Side-chain changes in a minibinder against an ascorbate-specific PTS EIIA component

The target was the EIIA component of an ascorbate-specific phosphotransferase system (PTS) from the Terrabacteria group, possibly just one domain of the full protein. The site was a helical face and the loops and strands beside it, and the binder was a 73-residue minibinder with three helices.

Target sequence: MICDLITDQSYLEDVVCADWEELVEIGGGLLVKQGSVEPRFIQSIKDTIAEFGAYMVLVDDIAFFHGRPEAGVKETSMSLALLRNPVYLSEKRIKAAFTFAAVDKSSHLELMRELGGYLQDESFMDLLRNHGGKTAIMERLHKGAKLE

Starting binder sequence: SKSPRELFIERARRAARRIKAKMPDGSLTNENIERLLDEFMEKNKDKEFKEEDIKEDVNDFIAEVLSWYFFER

This is the structural model for those sequences.
Amino acid sequence: MICDLITDQSYLEDVVCADWEELVEIGGGLLVKQGSVEPRFIQSIKDTIAEFGAYMVLVDDIAFFHGRPEAGVKETSMSLALLRNPVYLSEKRIKAAFTFAAVDKSSHLELMRELGGYLQDESFMDLLRNHGGKTAIMERLHKGAKLE
Amino acid sequence: SKSPRELFIERARRAARRIKAKMPDGSLTNENIERLLDEFMEKNKDKEFKEEDIKEDVNDFIAEVLSWYFFER
Repeated sequence: MICDLITDQSYLEDVVCADWEELVEIGGGLLVKQGSVEPRFIQSIKDTIAEFGAYMVLVDDIAFFHGRPEAGVKETSMSLALLRNPVYLSEKRIKAAFTFAAVDKSSHLELMRELGGYLQDESFMDLLRNHGGKTAIMERLHKGAKLE
Repeated sequence: SKSPRELFIERARRAARRIKAKMPDGSLTNENIERLLDEFMEKNKDKEFKEEDIKEDVNDFIAEVLSWYFFER
């Protein structure tokens, strides 16, 4: 469950960074610090973005950074970083970024299932875009997505 | 009038198109959605679709769409 993966150790708000590369370092760095991924996981995300571009900015203002399991993933994990000021990946603005890793296919599909629900919950997505605060965001993660 | 299977297909298509509309770069197309839906239905050809399960079944389909988008496109 995403609500179990985003903890005090993997959540940051008021993040100041210069560009998307630093944002990936911050989000991935939380996962390195907690022992969930190796440092090379961060570089794997950057390499994917260098090759395929800004597809990880999946919806307006929100990036979903991810790396491949073989790139140093030790356990399924996720971080959330809310930016004080936006950064840009190409022409796509980022105000919030998830960084996630799945250890196997089953875990990956479960994360995608939950992510699909949250993507369809526009009030939750706006909460992320508008700096709604940790308490509100965590409460919504624990309640699950509202589908229309 | 519509069977649970037909209702699932309509709801799944609608949900995937709503996600497509939120994507800024157009990488998910209506053609991709229809192909992924056909593949999903073939994998589930022996499944009994029920109205009470449609929300969960749609969530399963959307998970496959997102998995394709991040790893297979």

The site offered a hydrophobic patch, including target L58, M112, L115 and L119, along with polar side chains such as H66, K92, H108, R113, Q120 and E122. Binder helix 3 lay across the patch, while the end of helix 1 and the following loop met its edge. All structures and effects on binding described here were computed with a model, and none was measured. Each mutant was compared with the parent sequence, meaning the best design up to that point.

1. A63F, in helix 3, caused a large predicted loss of affinity. The alanine had rested against target M112 and R113, and with phenylalanine there the binder could not be placed reliably. A likely reason is that the two helices approached closely enough to admit a methyl group but not a ring.

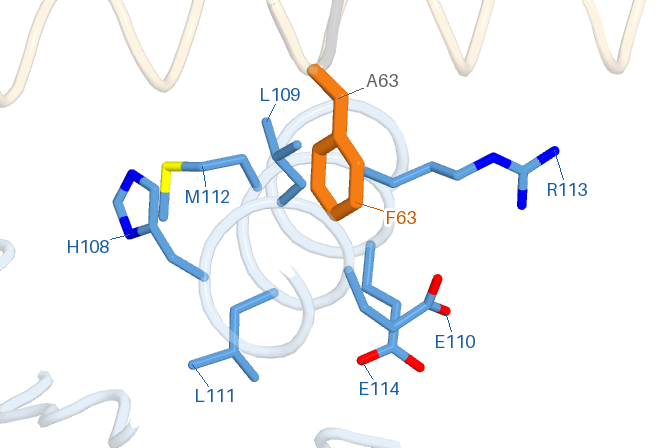
Binder A63F overlaid on the parent's pose near target H108 to E114, with the old side chain in gray, the new one in orange and target residues in blue. Each close-up shows one of several predicted models, with close polar atoms joined by dashes; the description keeps to bonds found in a majority of the models.

2. With P24R+K55M+A63M+L66I, predicted affinity fell steeply. In the parent sequence, loop residue P24 had met target V59 and K92, while on helix 3 K55 had touched target L147, and A63 and L66 had both packed against target M112. The mutant gave no trustworthy complex. Crowding at position 63 would agree with A63F, but the four mutations could not be separated.

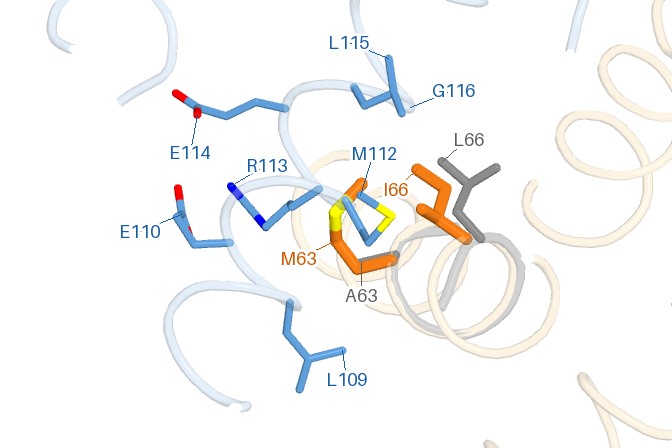
Binder L66I and A63M superimposed on the parent's pose, with target L109, M112, R113, L115 and G116 among the residues drawn.

3. The modelled interface deteriorated with I19Y, in helix 1. Isoleucine had lain against target Q120, whereas tyrosine hydrogen-bonded to the backbone of target G116 and leaned on L119. Binder L66 lost its own contact with target L119, although P24, F70 and F71 gained contacts. The new hydrogen bond may not have repaid the disturbance to the hydrophobic packing.

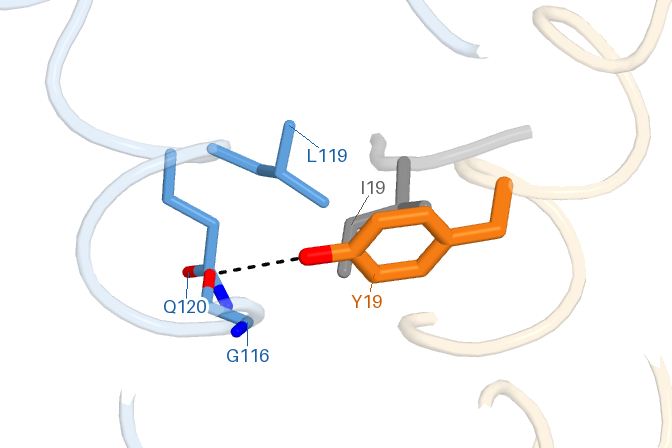
Binder I19Y beside target G116, L119 and Q120.

4. M23W, in the loop after helix 1, decreased predicted affinity sharply. Both methionine and tryptophan packed against target L58, so the contacts did not explain the loss. Possibly the loop accommodated a slender, flexible chain better than a rigid indole.

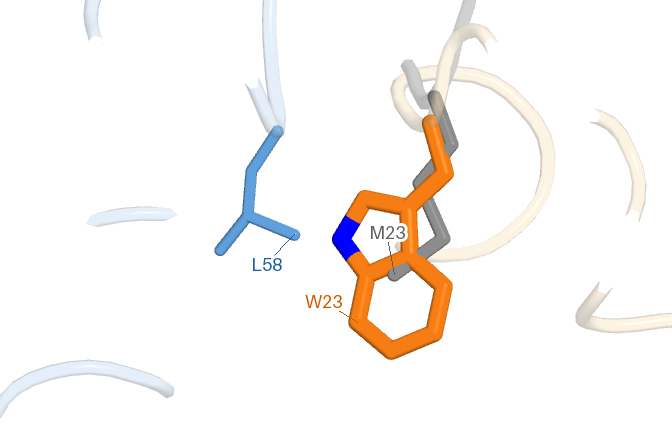
Binder M23W next to target L58.

5. For A63R, the predicted loss was large. The alanine's fit against target M112 and R113 gave way to a complex too uncertain to interpret. Arginine might have been repelled by target R113, but since uncharged phenylalanine also failed, size was the simpler explanation.

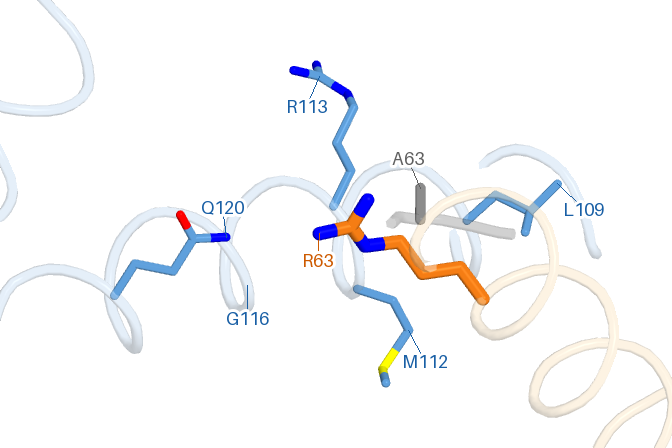
Binder A63R with target L109, M112, R113, G116 and Q120.

6. E56S, in helix 3, raised predicted affinity and was carried into the parent sequence. Glutamate had formed a salt bridge with target R113, and serine instead hydrogen-bonded to that arginine through both side chain and backbone. Binder F70 lost its packing against target Y55. Because binder D60 already paired with the arginine, a short polar residue may have served better than another, more flexible acid.

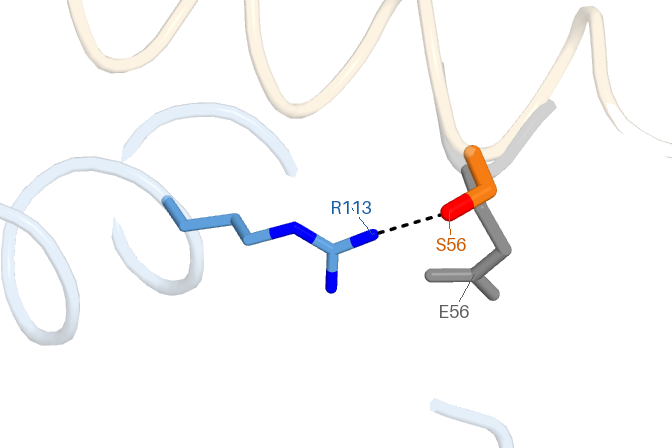
Binder E56S beside target R113.

7. A15T, in helix 1, brought a large predicted gain and joined E56S in the parent sequence. Alanine had made no lasting contact, and threonine only grazed target Q120. Elsewhere, binder K22 gained a hydrogen bond to the backbone of target L119, and binder K55 settled against target E148. So light a direct contact hardly accounted for the gain, which may have come from a subtle change in how the binder was seated.

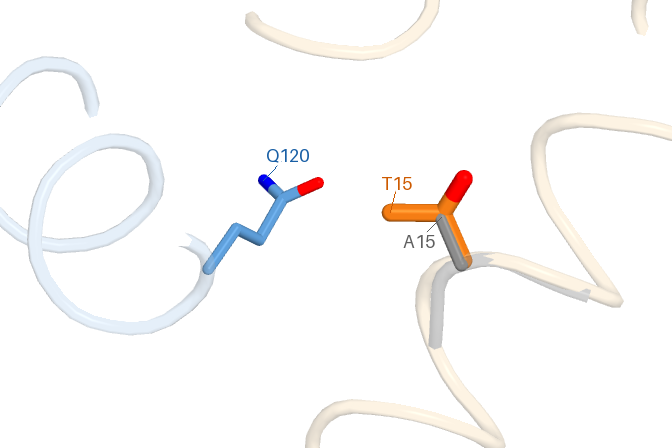
Binder A15T near target Q120.

8. Predicted affinity dropped heavily with P24D+L66V+F71V+R73Y. Binder P24 had contacted target V59 and K92, and binder L66 had sat among target M112, L115 and L119. Near the binder's C-terminus, F71 had covered target H66 to R68 and H108, and R73 had rested on target Y55. No dependable binding arrangement emerged for the mutant. Shortening L66 could have left the hydrophobic patch underfilled, but that mutation was not tested alone.

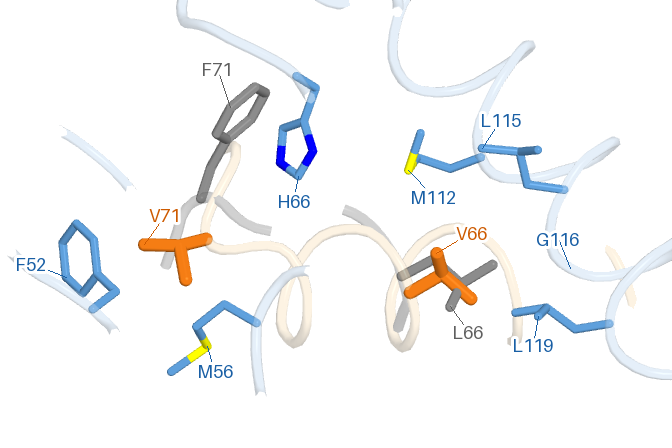
Binder F71V and L66V with target F52, M56, H66, M112, L115, G116 and L119.

9. D60E lengthened an acid in helix 3 by one methylene, and predicted affinity decreased. The salt bridge to target R113 survived, but binder S56 lost its side-chain hydrogen bond to that arginine, and binder S67 no longer packed against target H108. Aspartate probably held the arginine where S56 could also reach it, so reach seemed to matter as well as charge.

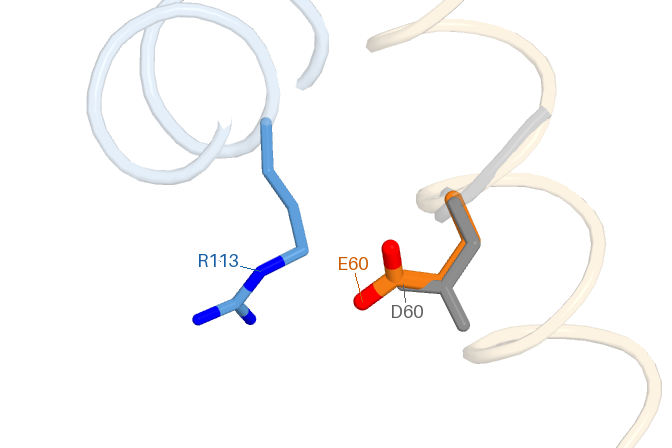
Binder D60E alongside target R113.

10. In the K55R+D60E+E64V+F70Y mutant, all within helix 3, the modelled interface deteriorated severely. Binder K55 had engaged target E148, binder D60 had paired with target R113, and binder E64 had only brushed target L109. Binder F70 had nestled among target L58, F64, H66, M112 and L115. The mutant's position on the target was left uncertain. D60E was unfavorable alone, and burying a tyrosine hydroxyl may have added to the cost, though the blame could not be divided.

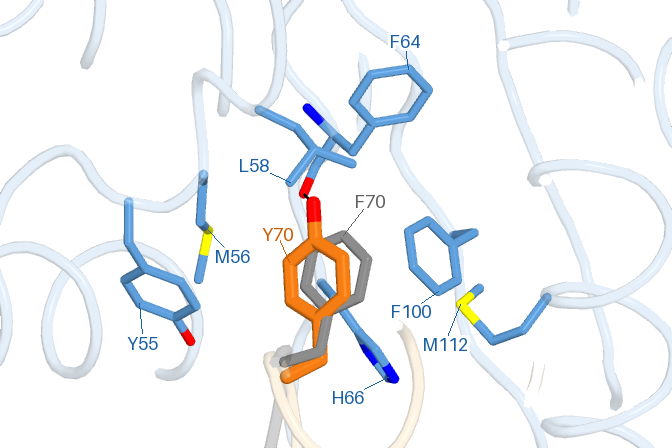
Binder F70Y among target Y55, M56, L58, F64, H66, F100 and M112.

11. P24N+K55Y+N59R+S67H left predicted affinity about level and was not kept. Binder N24 preserved the proline's packing and added hydrogen bonds to target V57, L58, V59 and K92. Binder H67 kept the serine's hydrogen bond to target H108 and also reached K105 and L109. On the other hand, the tyrosine at binder position 55 gave up the lysine's hold on target E148, and binder R59 put a positive charge close to target R113. Gains and losses may have cancelled.

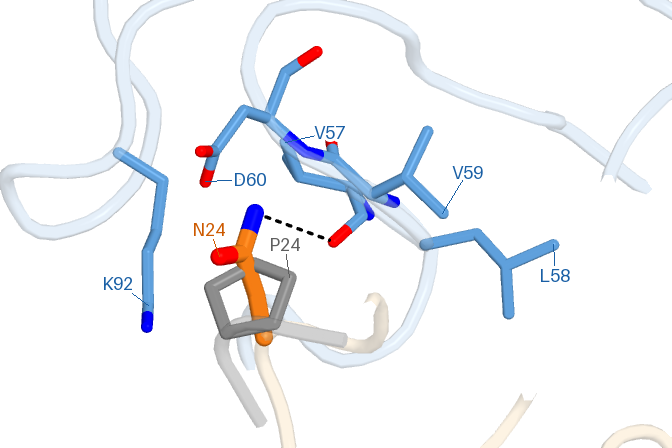
Binder P24N with target V57, L58, V59, D60 and K92.

12. S67D, late in helix 3, made no appreciable difference to predicted affinity, so the parent sequence kept serine. Aspartate retained the hydrogen bond to target H108, formed a salt bridge with target K105 and touched L109, while binder F70 picked up target F100. The charge pairing looked suitable, but it may have only just repaid the cost of stripping water from both groups.

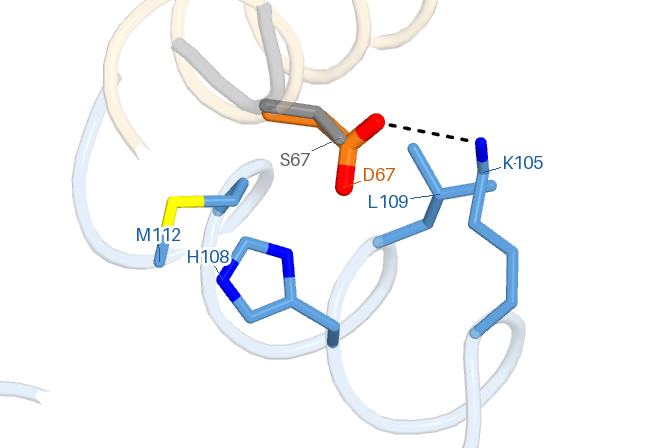
Binder S67D near target K105, H108, L109 and M112.

13. A predicted loss followed Y69R, near the end of helix 3. Like tyrosine, arginine hydrogen-bonded to the backbone of target Y55 and packed against Y55 and L58. The differences lay elsewhere, as binder K22, P24 and D25 lost contacts with target L119, K92 and Y55, respectively. The aromatic ring may have helped to support that part of the binder against the target.

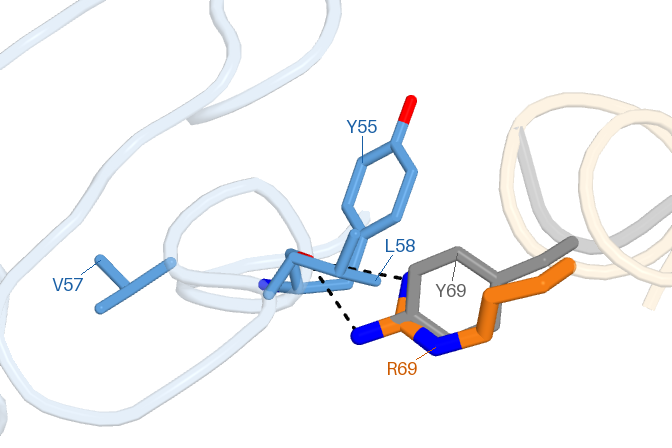
Binder Y69R beside target Y55, V57 and L58.

14. With F71S, at the tip of helix 3, predicted affinity was essentially unchanged, and the parent sequence stood. Phenylalanine had spread over target H66, G67, R68 and H108, while serine scarcely reached H108. Binder S67 and K55 lost contacts too, but binder F70 gained a backbone hydrogen bond to target H66 and packing against F100. That adjustment perhaps compensated for the missing ring.

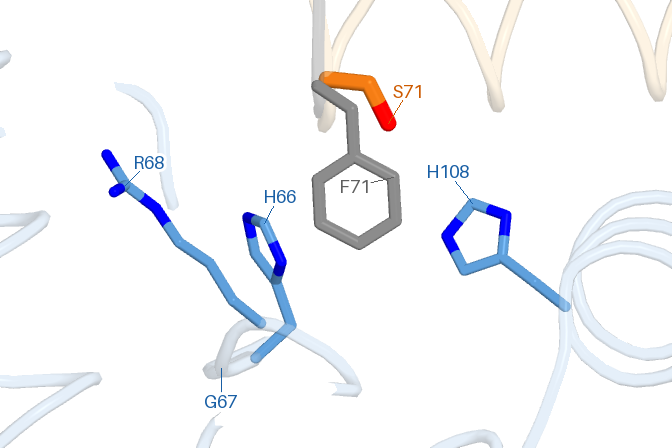
Binder F71S with target H66, G67, R68 and H108.

15. K55I, early in helix 3, gave neither a predicted gain nor a loss and was not carried forward. Isoleucine still lay against target E148 but could not reproduce the lysine's hydrogen bond to its backbone. That bond apparently counted for little, perhaps because it involved the last residue of the target chain, which is likely to be mobile.

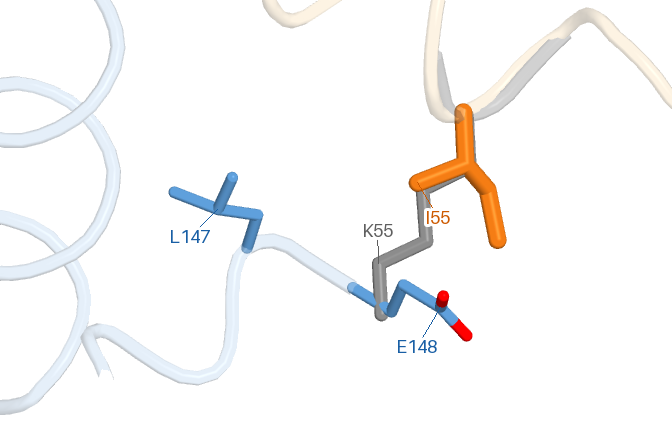
Binder K55I next to target L147 and E148.

16. K22N, at the end of helix 1, made predicted affinity fall a long way. Lysine had formed a salt bridge with target E122 and a hydrogen bond to the backbone of target L119. Asparagine managed only a hydrogen bond to target E122 and contact with V59, and binder D25 and F71 lost packing against target Y55 and R68, respectively. The lysine's length and charge both seemed useful here.

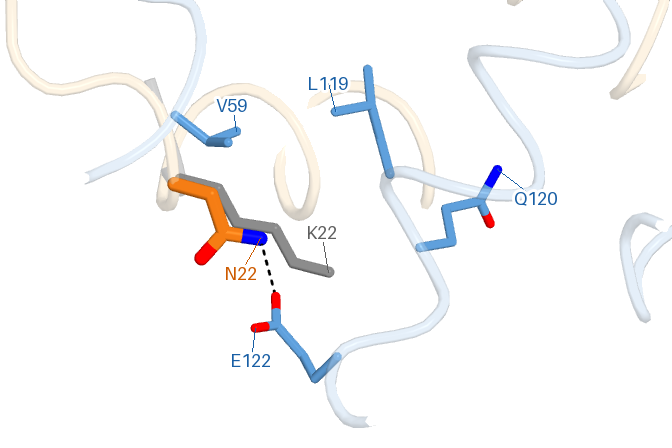
Binder K22N among target V59, L119, Q120 and E122.

17. Predicted affinity held steady with F71N, and the parent sequence retained phenylalanine. Asparagine replaced the ring's broad packing with a hydrogen bond to target H108. Binder F70 again gained contacts with target H66 and F100 but lost its backbone hydrogen bond to target Y55, and binder K55 and S67 shed some packing. Together with F71S, this suggested that the ring was dispensable despite its many neighbors.

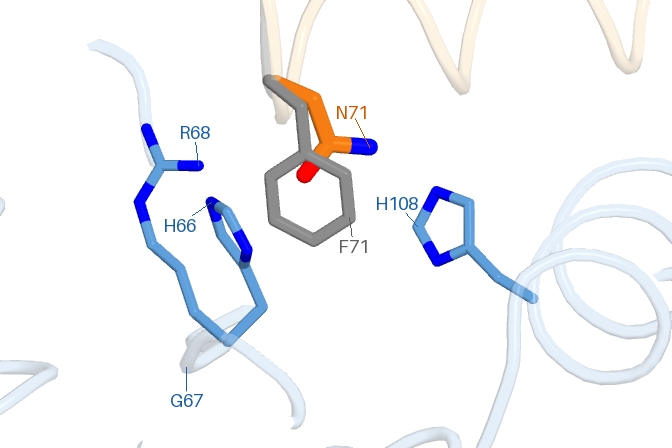
Binder F71N near target H66, G67, R68 and H108.

18. The modelled interface improved with F40Y+N59L+S67D+F70N, which became the parent sequence. Position 40, in helix 2, had no persistent target contact before or after, and binder L59 lay against target R113 as asparagine had. Binder D67 added a salt bridge to target K105. Binder N70 traded much of the ring's hydrophobic packing for a hydrogen bond to target H108 and a backbone one to H66, and binder A63 gained contact with target L109. Since S67D had been neutral alone, the gain presumably needed one or more of the other mutations, but none was isolated.

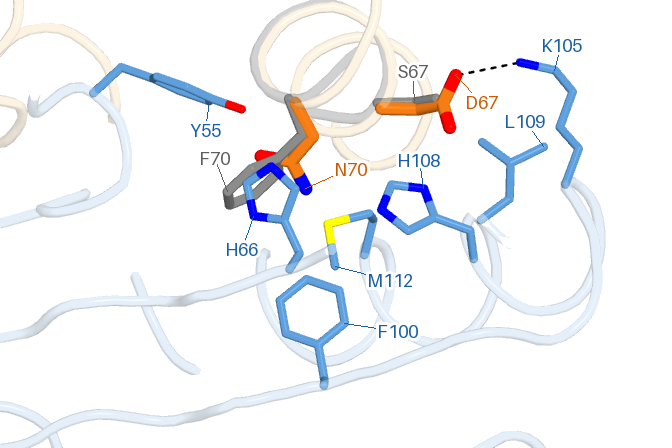
Binder F70N and S67D with target Y55, H66, F100, K105, H108, L109 and M112.

19. S3T+A21G+S56D+N70L lowered predicted affinity and was not kept. Binder positions 3, near the N-terminus, and 21 made no regular target contact in either form, although glycine could have loosened helix 1. Binder D56 swapped the serine's hydrogen bonds to target R113 for a salt bridge, and binder L70 touched target Y55 and M112 but lacked the hydrogen bond to H108. Binder K22 and Y69 also lost their hydrogen bonds to the target backbone. The result fitted the earlier preference for serine over an acid at position 56, without singling it out.

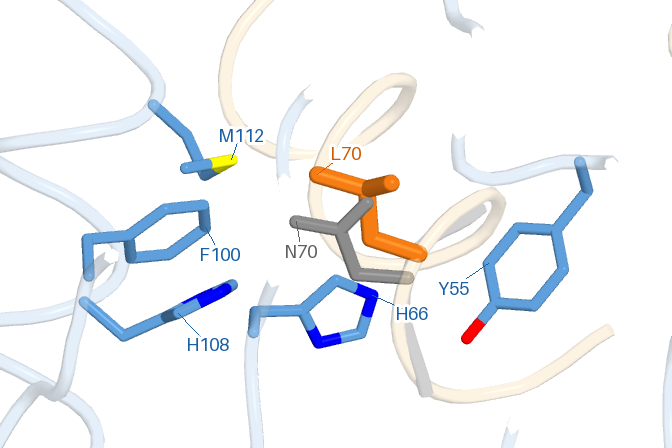
Binder N70L among target Y55, H66, F100, H108 and M112.

The best design overall was mutant 18, which differed from the start by A15T+F40Y+E56S+N59L+S67D+F70N. Its predicted affinity was far higher than that of the start, and its interface was modelled with confidence.

Final binder sequence: SKSPRELFIERARRTARRIKAKMPDGSLTNENIERLLDEYMEKNKDKEFKEEDIKSDVLDFIAEVLDWYNFER

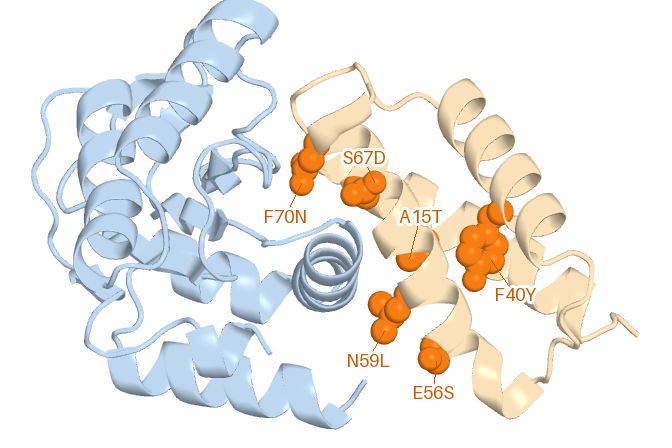
The whole final complex, with the target in pale blue, the binder in pale orange and side chains that differ from the start as orange spheres.

Against this target, the predictions favored a closely fitting helix 3, with a small alanine at binder position 63 facing target M112 and R113. Binder L66 covered the adjacent hydrophobic patch, though it was only ever changed alongside other residues. Target R113 was best served by short polar side chains, serine at 56 and aspartate at 60. On helix 1 and its loop, the predictions favored threonine at 15 and isoleucine at 19 near target Q120, lysine at 22 reaching target E122, and methionine at 23 against target L58. Tyrosine was preferred to arginine at binder position 69, over target Y55 and L58. Binder D67 and N70 suited target K105 and H108, but their predicted benefit appeared only in combination with Y40 and L59.

The changes to avoid, by these predictions, were bulk at binder position 63, large aromatics at 19 or 23, a short neutral residue at 22 and a longer acid at 60. Positions 55 and 71 tolerated quite different side chains. An added hydrogen bond or salt bridge did not reliably raise predicted affinity, so each is best judged together with what happens to the contacts around it.